Biochemist: Which surface of this cyanobacterial response regulator does our nanobody cover?

Target: MATHKILVIDDSKVIRMRVKDMLPAGNFEVLEAKDGIEGLNFIRQEHPNLIMLDFLLPKMSGWEVFQQIQTSSDLQKIPLVLMSGRKEEVTEKITEPFEYFAFVEKPFEKKELMARILGIGTSEGHPHLESDTSPF

Starting binder: QVQLQESGGGLVQAGGSLRLSCAASGRTLSEFNVAWFRQTPGKEREFVAAILRFWFMTLYADSVKGRLTISRGNAKNTVSLQMNVLKPDDTAVYYCAAFGYAGGKLYDYWGQGTQVTVSS

Structure prediction before any mutation:
């Protein structure tokens, strides 16, 4: 039985399936949410160990979900990858460094996703917005 | 700064087992996400397995899932890779890497590698 949970929040079933296929095997299970309200409910109820969050979502946007997470000292420590079709959408709203946050621009490949995951939760607490030093 | 040294490589027959170890000095490995990569001559480095700093979440490449186990050695400041049911295709130099951020950039620390050779 898996001991950890990865939550994927994206309104596209195709994208959720692609993200699941990109994730390597491990001691985790994947939970899915199709909108921001369902996503935030799962975050509060399931306390996932990693969140993959689309920036543009119906009902409650990914930005709003992110903001709700930041109001909780416990939830804001959950490692989170923001996914967006445009880097500027994220960089215009998130200017402060975050220890538990990374960003990936859609479309992305498995190697880029893995690089962002490997960088989350390191000692510096800054979002990884540069690609100068990729482990791949 | 952290310095990494791999050990445990060698020659083994197909179907056999090896246990690789990554020892750190200078800093504690529990502060880092730690991964194993492998490389054969003329090819790019390939992700093998990772163990994340938080929750000890583990990740494995599809090519090795079910055969390899990554774990942390608390008292020894090490990360180990238990390799079972080895195949000739697993022959490679295996590298340990530790990942951290500084100044908004991803920094990585790498060991020198340990050779694993699997004979048929």
């Amino acid at each position: 039985m898996a001991t950890h949970k990865i939550l994927v929040i994206d309104d596209s079933k195709v994208i959720r399936m692609r993200v699941k296929d990109m994730l390597p095997a491990g001691n985790f299970e994947v939970l899915e949410a199709k909108d921001g309200i369902e996503g935030l409910n799962f975050i509060r109820q399931e306390h996932p160990n990693l969140i993959m969050l689309d920036f543009l979502l119906p009902k409650m946007s990914g930005w709003e979900v992110f903001q709700q997470i930041q109001t909780s000292s416990d939830l804001q420590k959950i490692p989170l990858v923001l996914m967006s079709g445009r880097k500027e959408e994220v960089t215009e709203k998130i200017t402060e460094p975050f220890e538990y946050f990374a960003f990936v621009e859609k479309p992305f490949e498995k190697k880029e996703l893995m690089a962002r995951i490997l960088g989350i939760g390191t000692s510096e607490g800054h979002p990884h917005l540069e690609s100068d030093t990729s482990p791949f | 700064q952290v310095q990494l040294q791999e050990s445990g490589g060698g020659l083994v027959q197909a179907g056999g087992s090896l246990r690789l170890s990554c020892a750190a000095s200078g800093r504690t490995l529990s502060e880092f996400n730690v991964a194993w990569f492998r490389q054969t001559p003329g090819k790019e480095r390939e992700f093998v397995a990772a163990i994340l700093r938080f929750w000890f979440m583990t990740l494995y490449a599809d090519s090795v899932k079910g055969r390899l186990t990554i774990s942390r050695g608390n008292a020894k400041n090490t990360v180990s890779l238990q390799m079972n049911v080895l195949k000739p295709d697993d022959t490679a130099v295996y590298y340990c890497a530790a990942f951290g951020y500084a100044g908004g950039k991803l920094y990585d620390y790498w060991g020198q590698g340990t050779q694993v050779t699997v004979s048929s």

Structural biologist: It covers a hydrophobic patch around target I6, F28, I117 and L118, neighboring loops, and the tail ending at F136. None of these binders has been made or assayed; structures and outcomes alike are computed.

Biochemist: Binder F54 rests against target P79, Y100 and G121, while binder G100 grazes T122. Would F54V with G100R mature affinity?

Structural biologist: Yes, predicted affinity rises, making this the parent for subsequent changes. V54 loses target Y100, but R100 forms a salt bridge with target E124, plausibly the source of the gain.

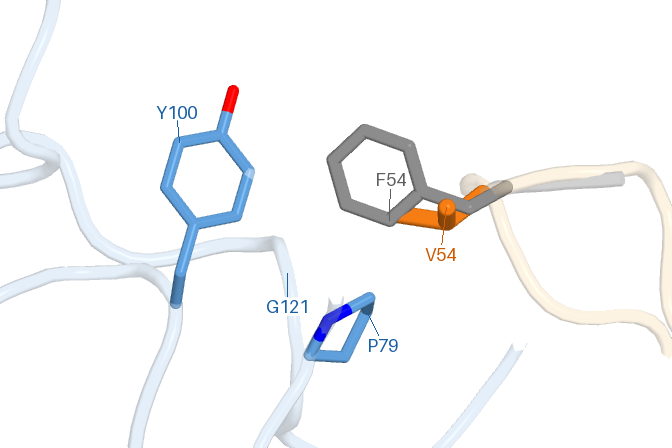
F54V beside target P79, Y100 and G121, with the old side chain gray, the new orange and the target blue. In every panel, a dashed line is a polar contact in that particular model; the discussion ignores those that don't recur across predictions.

Biochemist: Binder R27 has no steady contact, and L59 touches target P24 and F28. Would R27Q with L59I hurt the grip?

Structural biologist: Yes, predicted binding weakens. I59 keeps P24 but loses F28, perhaps because branching nearer the backbone alters its reach.

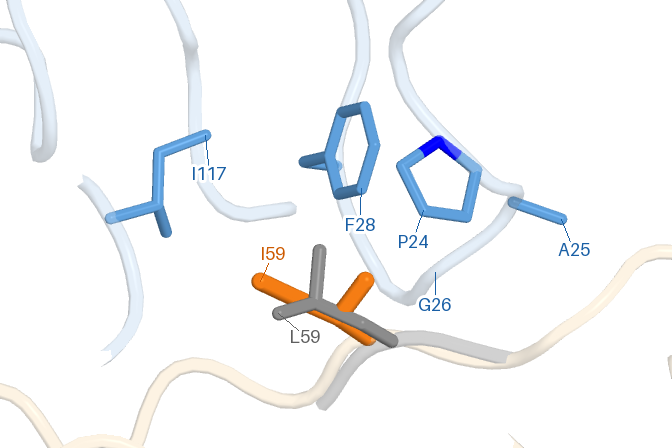
L59I near target P24 and F28.

Biochemist: Binder M57 lies against target H4, I6 and N49. Should M57S, paired with L59V beside P24 and F28, keep, gain or lose binding?

Structural biologist: It is expected to lose heavily, with no reliable placement. Shortening both side chains may remove too much hydrophobic packing.

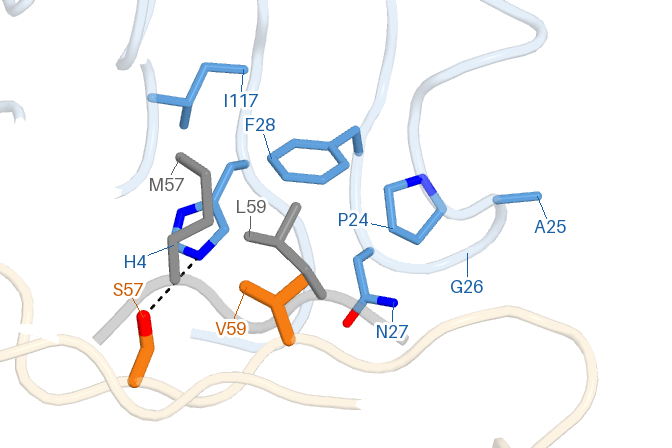
M57S and L59V near target H4, P24 and F28.

Biochemist: Binder F99 contacts target L118. Does F99I make it stick better?

Structural biologist: No, modelled binding worsens. I99 still touches L118, but the binder shifts and its T58 loses a backbone hydrogen bond to target N27. The flat ring may help seat it.

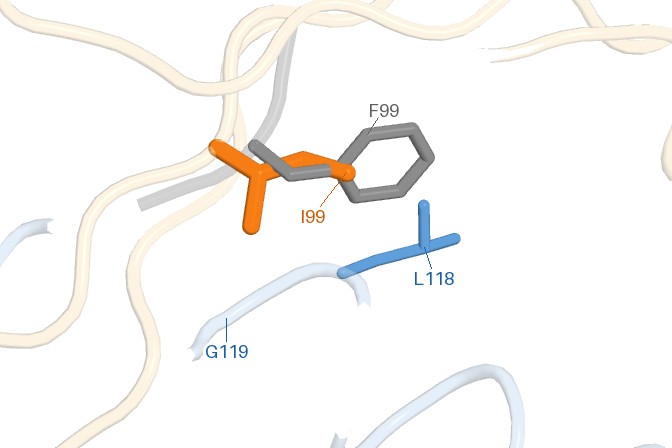
F99I beside target L118 and G119.

Biochemist: Binder R53 pairs with target E99 and hydrogen-bonds to G121; F56 brushes target H4 and N27. Is binding lower or higher after R53Q and F56L?

Structural biologist: Lower, in the prediction. L56 remains peripheral, while neutral Q53 loses the salt bridge and hydrogen bond, the likelier cause.

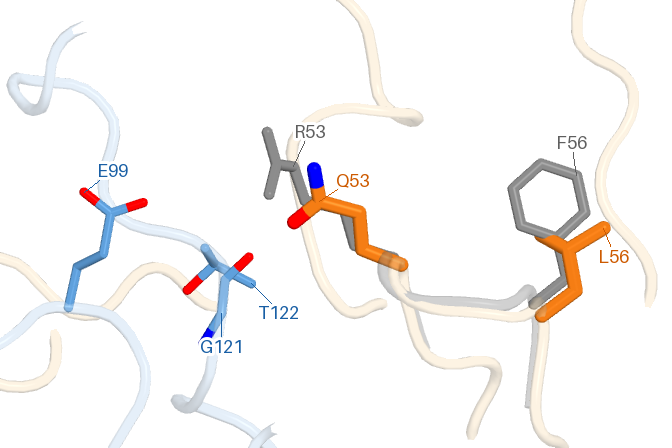
R53Q and F56L, with target E99, G121 and T122.

Biochemist: Binder Y101, in CDR3, touches target G119, and its backbone bonds to T122. Would Y101V count as affinity-maturing?

Structural biologist: Yes, computed affinity improves, and this becomes the parent. Valine keeps both contacts and adds target S123, suggesting that a compact side chain fits this loop better.

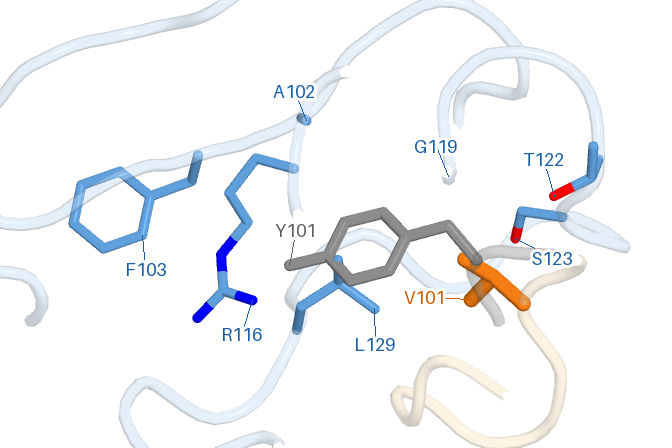
Y101V among target G119, T122 and S123.

Biochemist: Binder V54 now touches target P79 and Y100. Would the reversion V54F hurt its grip?

Structural biologist: No, predicted binding holds steady, so the parent stays. F54 touches target P79 and I120; apparently either hydrophobic residue serves.

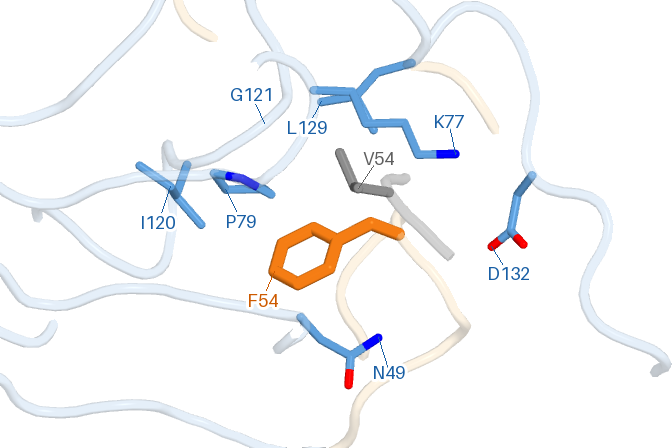
V54F near target P79 and I120.

Biochemist: Binder L59 sits on target P24 and F28, and G104 skims target H126 and H128. Should L59H with G104D keep, gain or lose binding?

Structural biologist: A large loss is predicted, without a dependable pose. Polar histidine may suit the hydrophobic patch poorly, though aspartate near the acidic tail could also contribute.

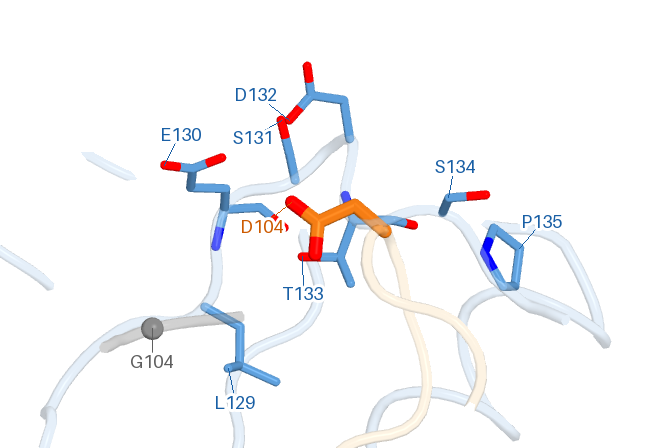
G104D laid onto the parent's pose, near target E130 and D132.

Biochemist: Binder V54 and W55 touch target P79, L59 touches P24 and F28, and Y107 has no steady partner. Do V54F, W55G, L59F and Y107T improve sticking?

Structural biologist: Yes, modelled binding improves, and all four carry forward. F59 adds target I6 and I117, while G55's backbone bonds to target H4. Fuller packing by the ring is a plausible reason, but these changes share the credit.

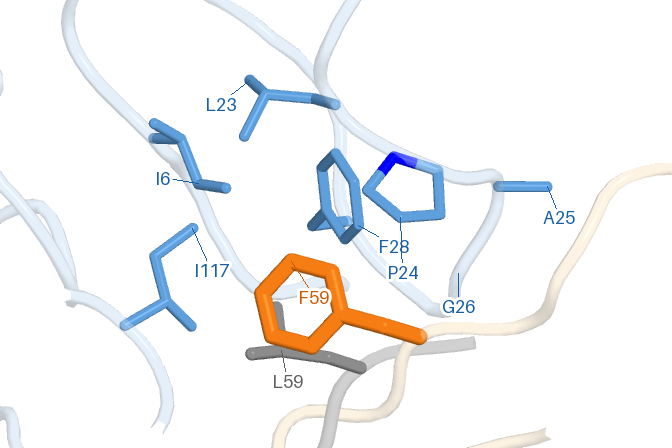
L59F among target I6, P24, F28 and I117.

Biochemist: Binder F99 touches target L118 and P135; L106 touches target A115, H128 and P135. Is binding lower or higher after F99I and L106I?

Structural biologist: Much lower, by prediction. I99 retains only L118, and I106 only A115. Binder R45 also loses its bond to P135, suggesting a loosened tail.

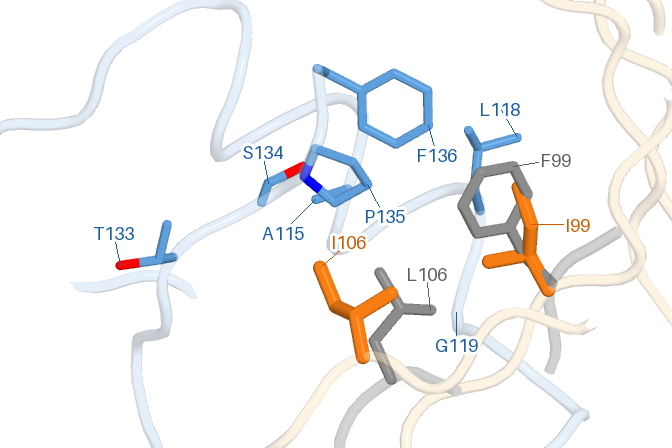
F99I and L106I near target A115, L118 and P135.

Biochemist: Binder V101 contacts target G119, S123 and H128 and bonds to T122; D108 grazes target S134. Would V101P with D108N mature affinity?

Structural biologist: No, predicted affinity erodes. Both new residues make only glancing contact. Proline lacks a backbone amide hydrogen and restricts the loop, which may explain the missing T122 bond.

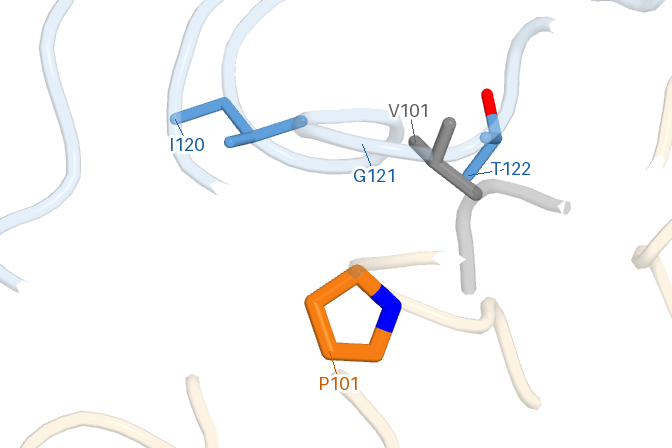
V101P near target G121 and T122, with the parent laid onto the new pose.

Biochemist: Binder E31 brushes target T122, and F54 meets P79 and G121. Would E31R with F54V hurt the grip?

Structural biologist: No, binding is expected to hold, and the parent stays. V54 touches target P79 and Y100, and R31 pairs with target E99. That extra salt bridge brings no evident net benefit.

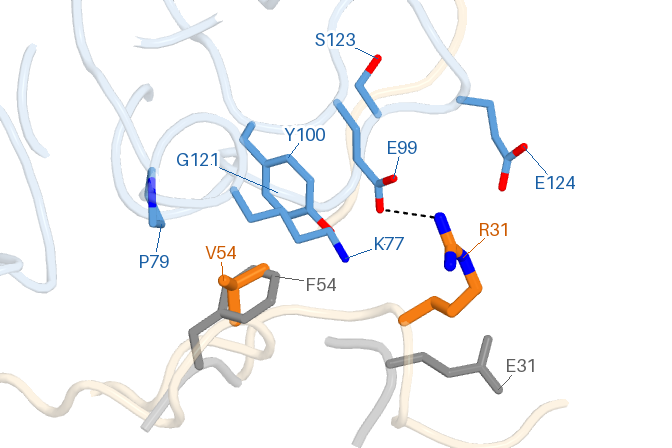
E31R and F54V, with target P79, E99 and Y100.

Biochemist: Binder F99 and L106 both lean on target P135. Should the F99H, L106T variant keep, gain or lose binding?

Structural biologist: It is predicted to lose a great deal. H99 touches target L118 and G119, T106 has no steady partner, and several framework contacts with the tail vanish. More polar residues probably support that tail poorly.

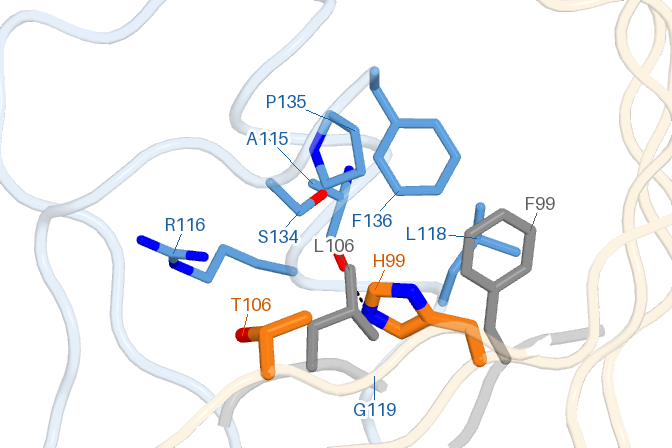
F99H and L106T near target L118, P135 and F136.

Biochemist: Binder F59 spans target I6, P24, F28 and I117, while V101 lies along the T122 loop. Does F59L with V101F stick better?

Structural biologist: No, computed binding is far worse. L59 gains target M114 but loses I6 and I117; F101 bonds to T122 but loses G119 and H128. One site may be underfilled and the other crowded.

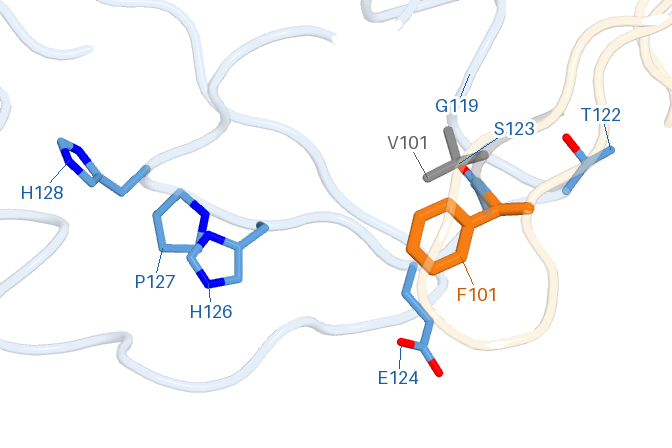
V101F near target G119, T122 and H128.

Biochemist: Binder A35 scarcely reaches target L118, and L52 rests on I117. Is binding lower or higher after A35L and L52S?

Structural biologist: Far lower, in the model. S52 loses I117, L35 meets target P135 and F136, and the binder shifts. Lost packing, added bulk or both could be responsible.

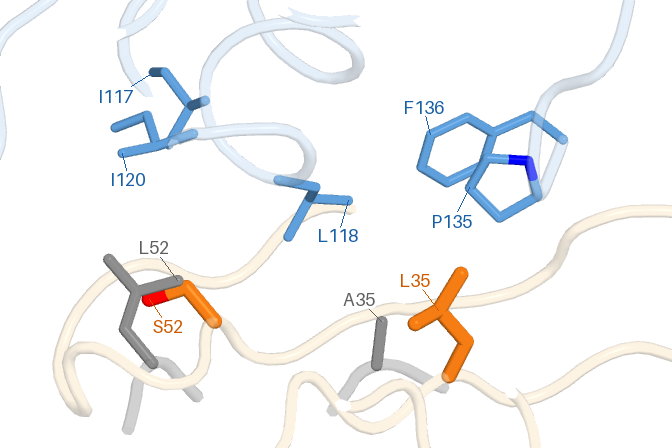
A35L and L52S near target I117, P135 and F136.

Biochemist: Binder F56 bonds through its backbone to target N27, and D108 skims S134. Would F56G with D108T mature affinity?

Structural biologist: Yes, predicted affinity rises, giving a new parent. G56 keeps its bond and T108 remains peripheral. Binder M57 gains target L50, F59 gains M114, and V101 pairs backbones with T122. Glycine may let CDR2 settle closer, though neither change is isolated.

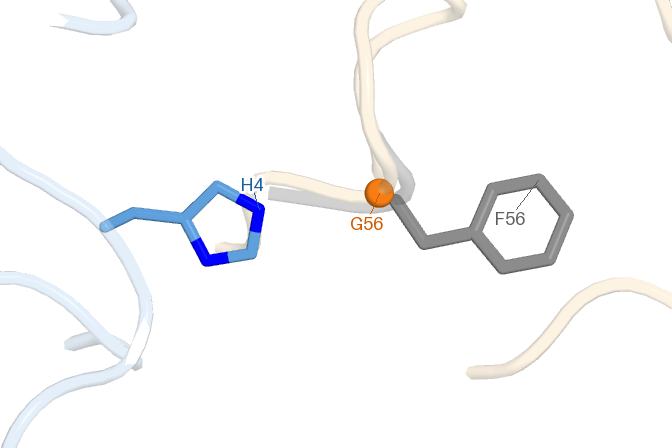
F56G beside target H4.

Biochemist: Binder E31 grazes target G121, L52 touches I117, G56 bonds to N27, and V101 to T122 and E124. Should E31D, L52K, G56R and V101A keep, gain or lose binding?

Structural biologist: A severe loss is expected, with no trustworthy pose to explain it. Burying lysine's charge against I117 is one suspect among several.

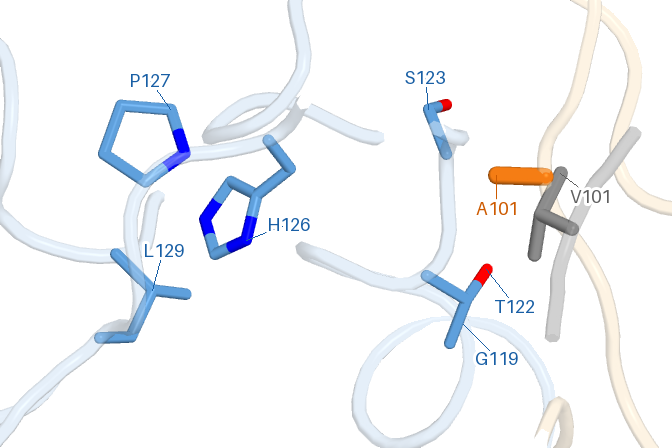
V101A near target G119, T122 and L129.

Biochemist: Binder N33 hydrogen-bonds to the backbone of target L118 and I120; G104 brushes the tail. Would N33E with G104S hurt the grip?

Structural biologist: Yes, predicted binding weakens sharply. E33 bonds to target G121 instead, while S104 remains peripheral. Glutamate is longer and cannot donate hydrogen bonds as asparagine does, which probably matters here.

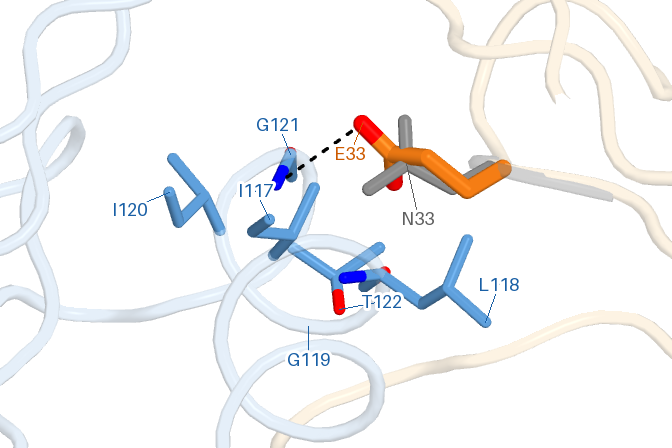
N33E near target L118, I120 and G121.

Biochemist: Which design comes out best overall?

Structural biologist: The parent carrying W55G, F56G, L59F, G100R, Y101V, Y107T and D108T, predicted to bind far better than the start.

Its sequence: QVQLQESGGGLVQAGGSLRLSCAASGRTLSEFNVAWFRQTPGKEREFVAAILRFGGMTFYADSVKGRLTISRGNAKNTVSLQMNVLKPDDTAVYYCAAFRVAGGKLTTYWGQGTQVTVSS

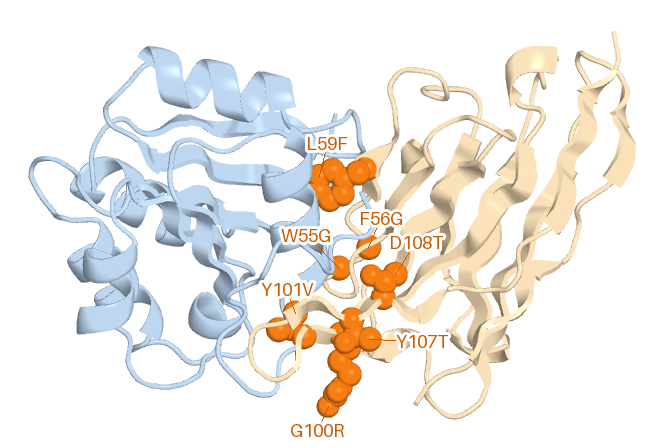
The final complex, with the target pale blue, the binder pale orange and changed side chains as orange spheres.

Biochemist: What does this target want from a binder?

Structural biologist: The predictions favor hydrophobic binder residues L52, M57 and F59 over the patch around target I6, F28 and I117, with glycines at 55 and 56 bonding through their backbones. Position 54 accepts valine or phenylalanine. In CDR3 they favor F99 against target L118 and P135, leucine at 106, and compact V101 along the T122 loop. Binder N33 supplies hydrogen bonds, while R53 and R100 pair with target E99 and E124.

They disfavor small or polar replacements on the hydrophobic patch, isoleucine at 99, proline or aromatic rings at 101, and replacing N33 or R53. Only the comparisons at 54, 99 and 101 include single changes; the other preferences are inferred from combinations.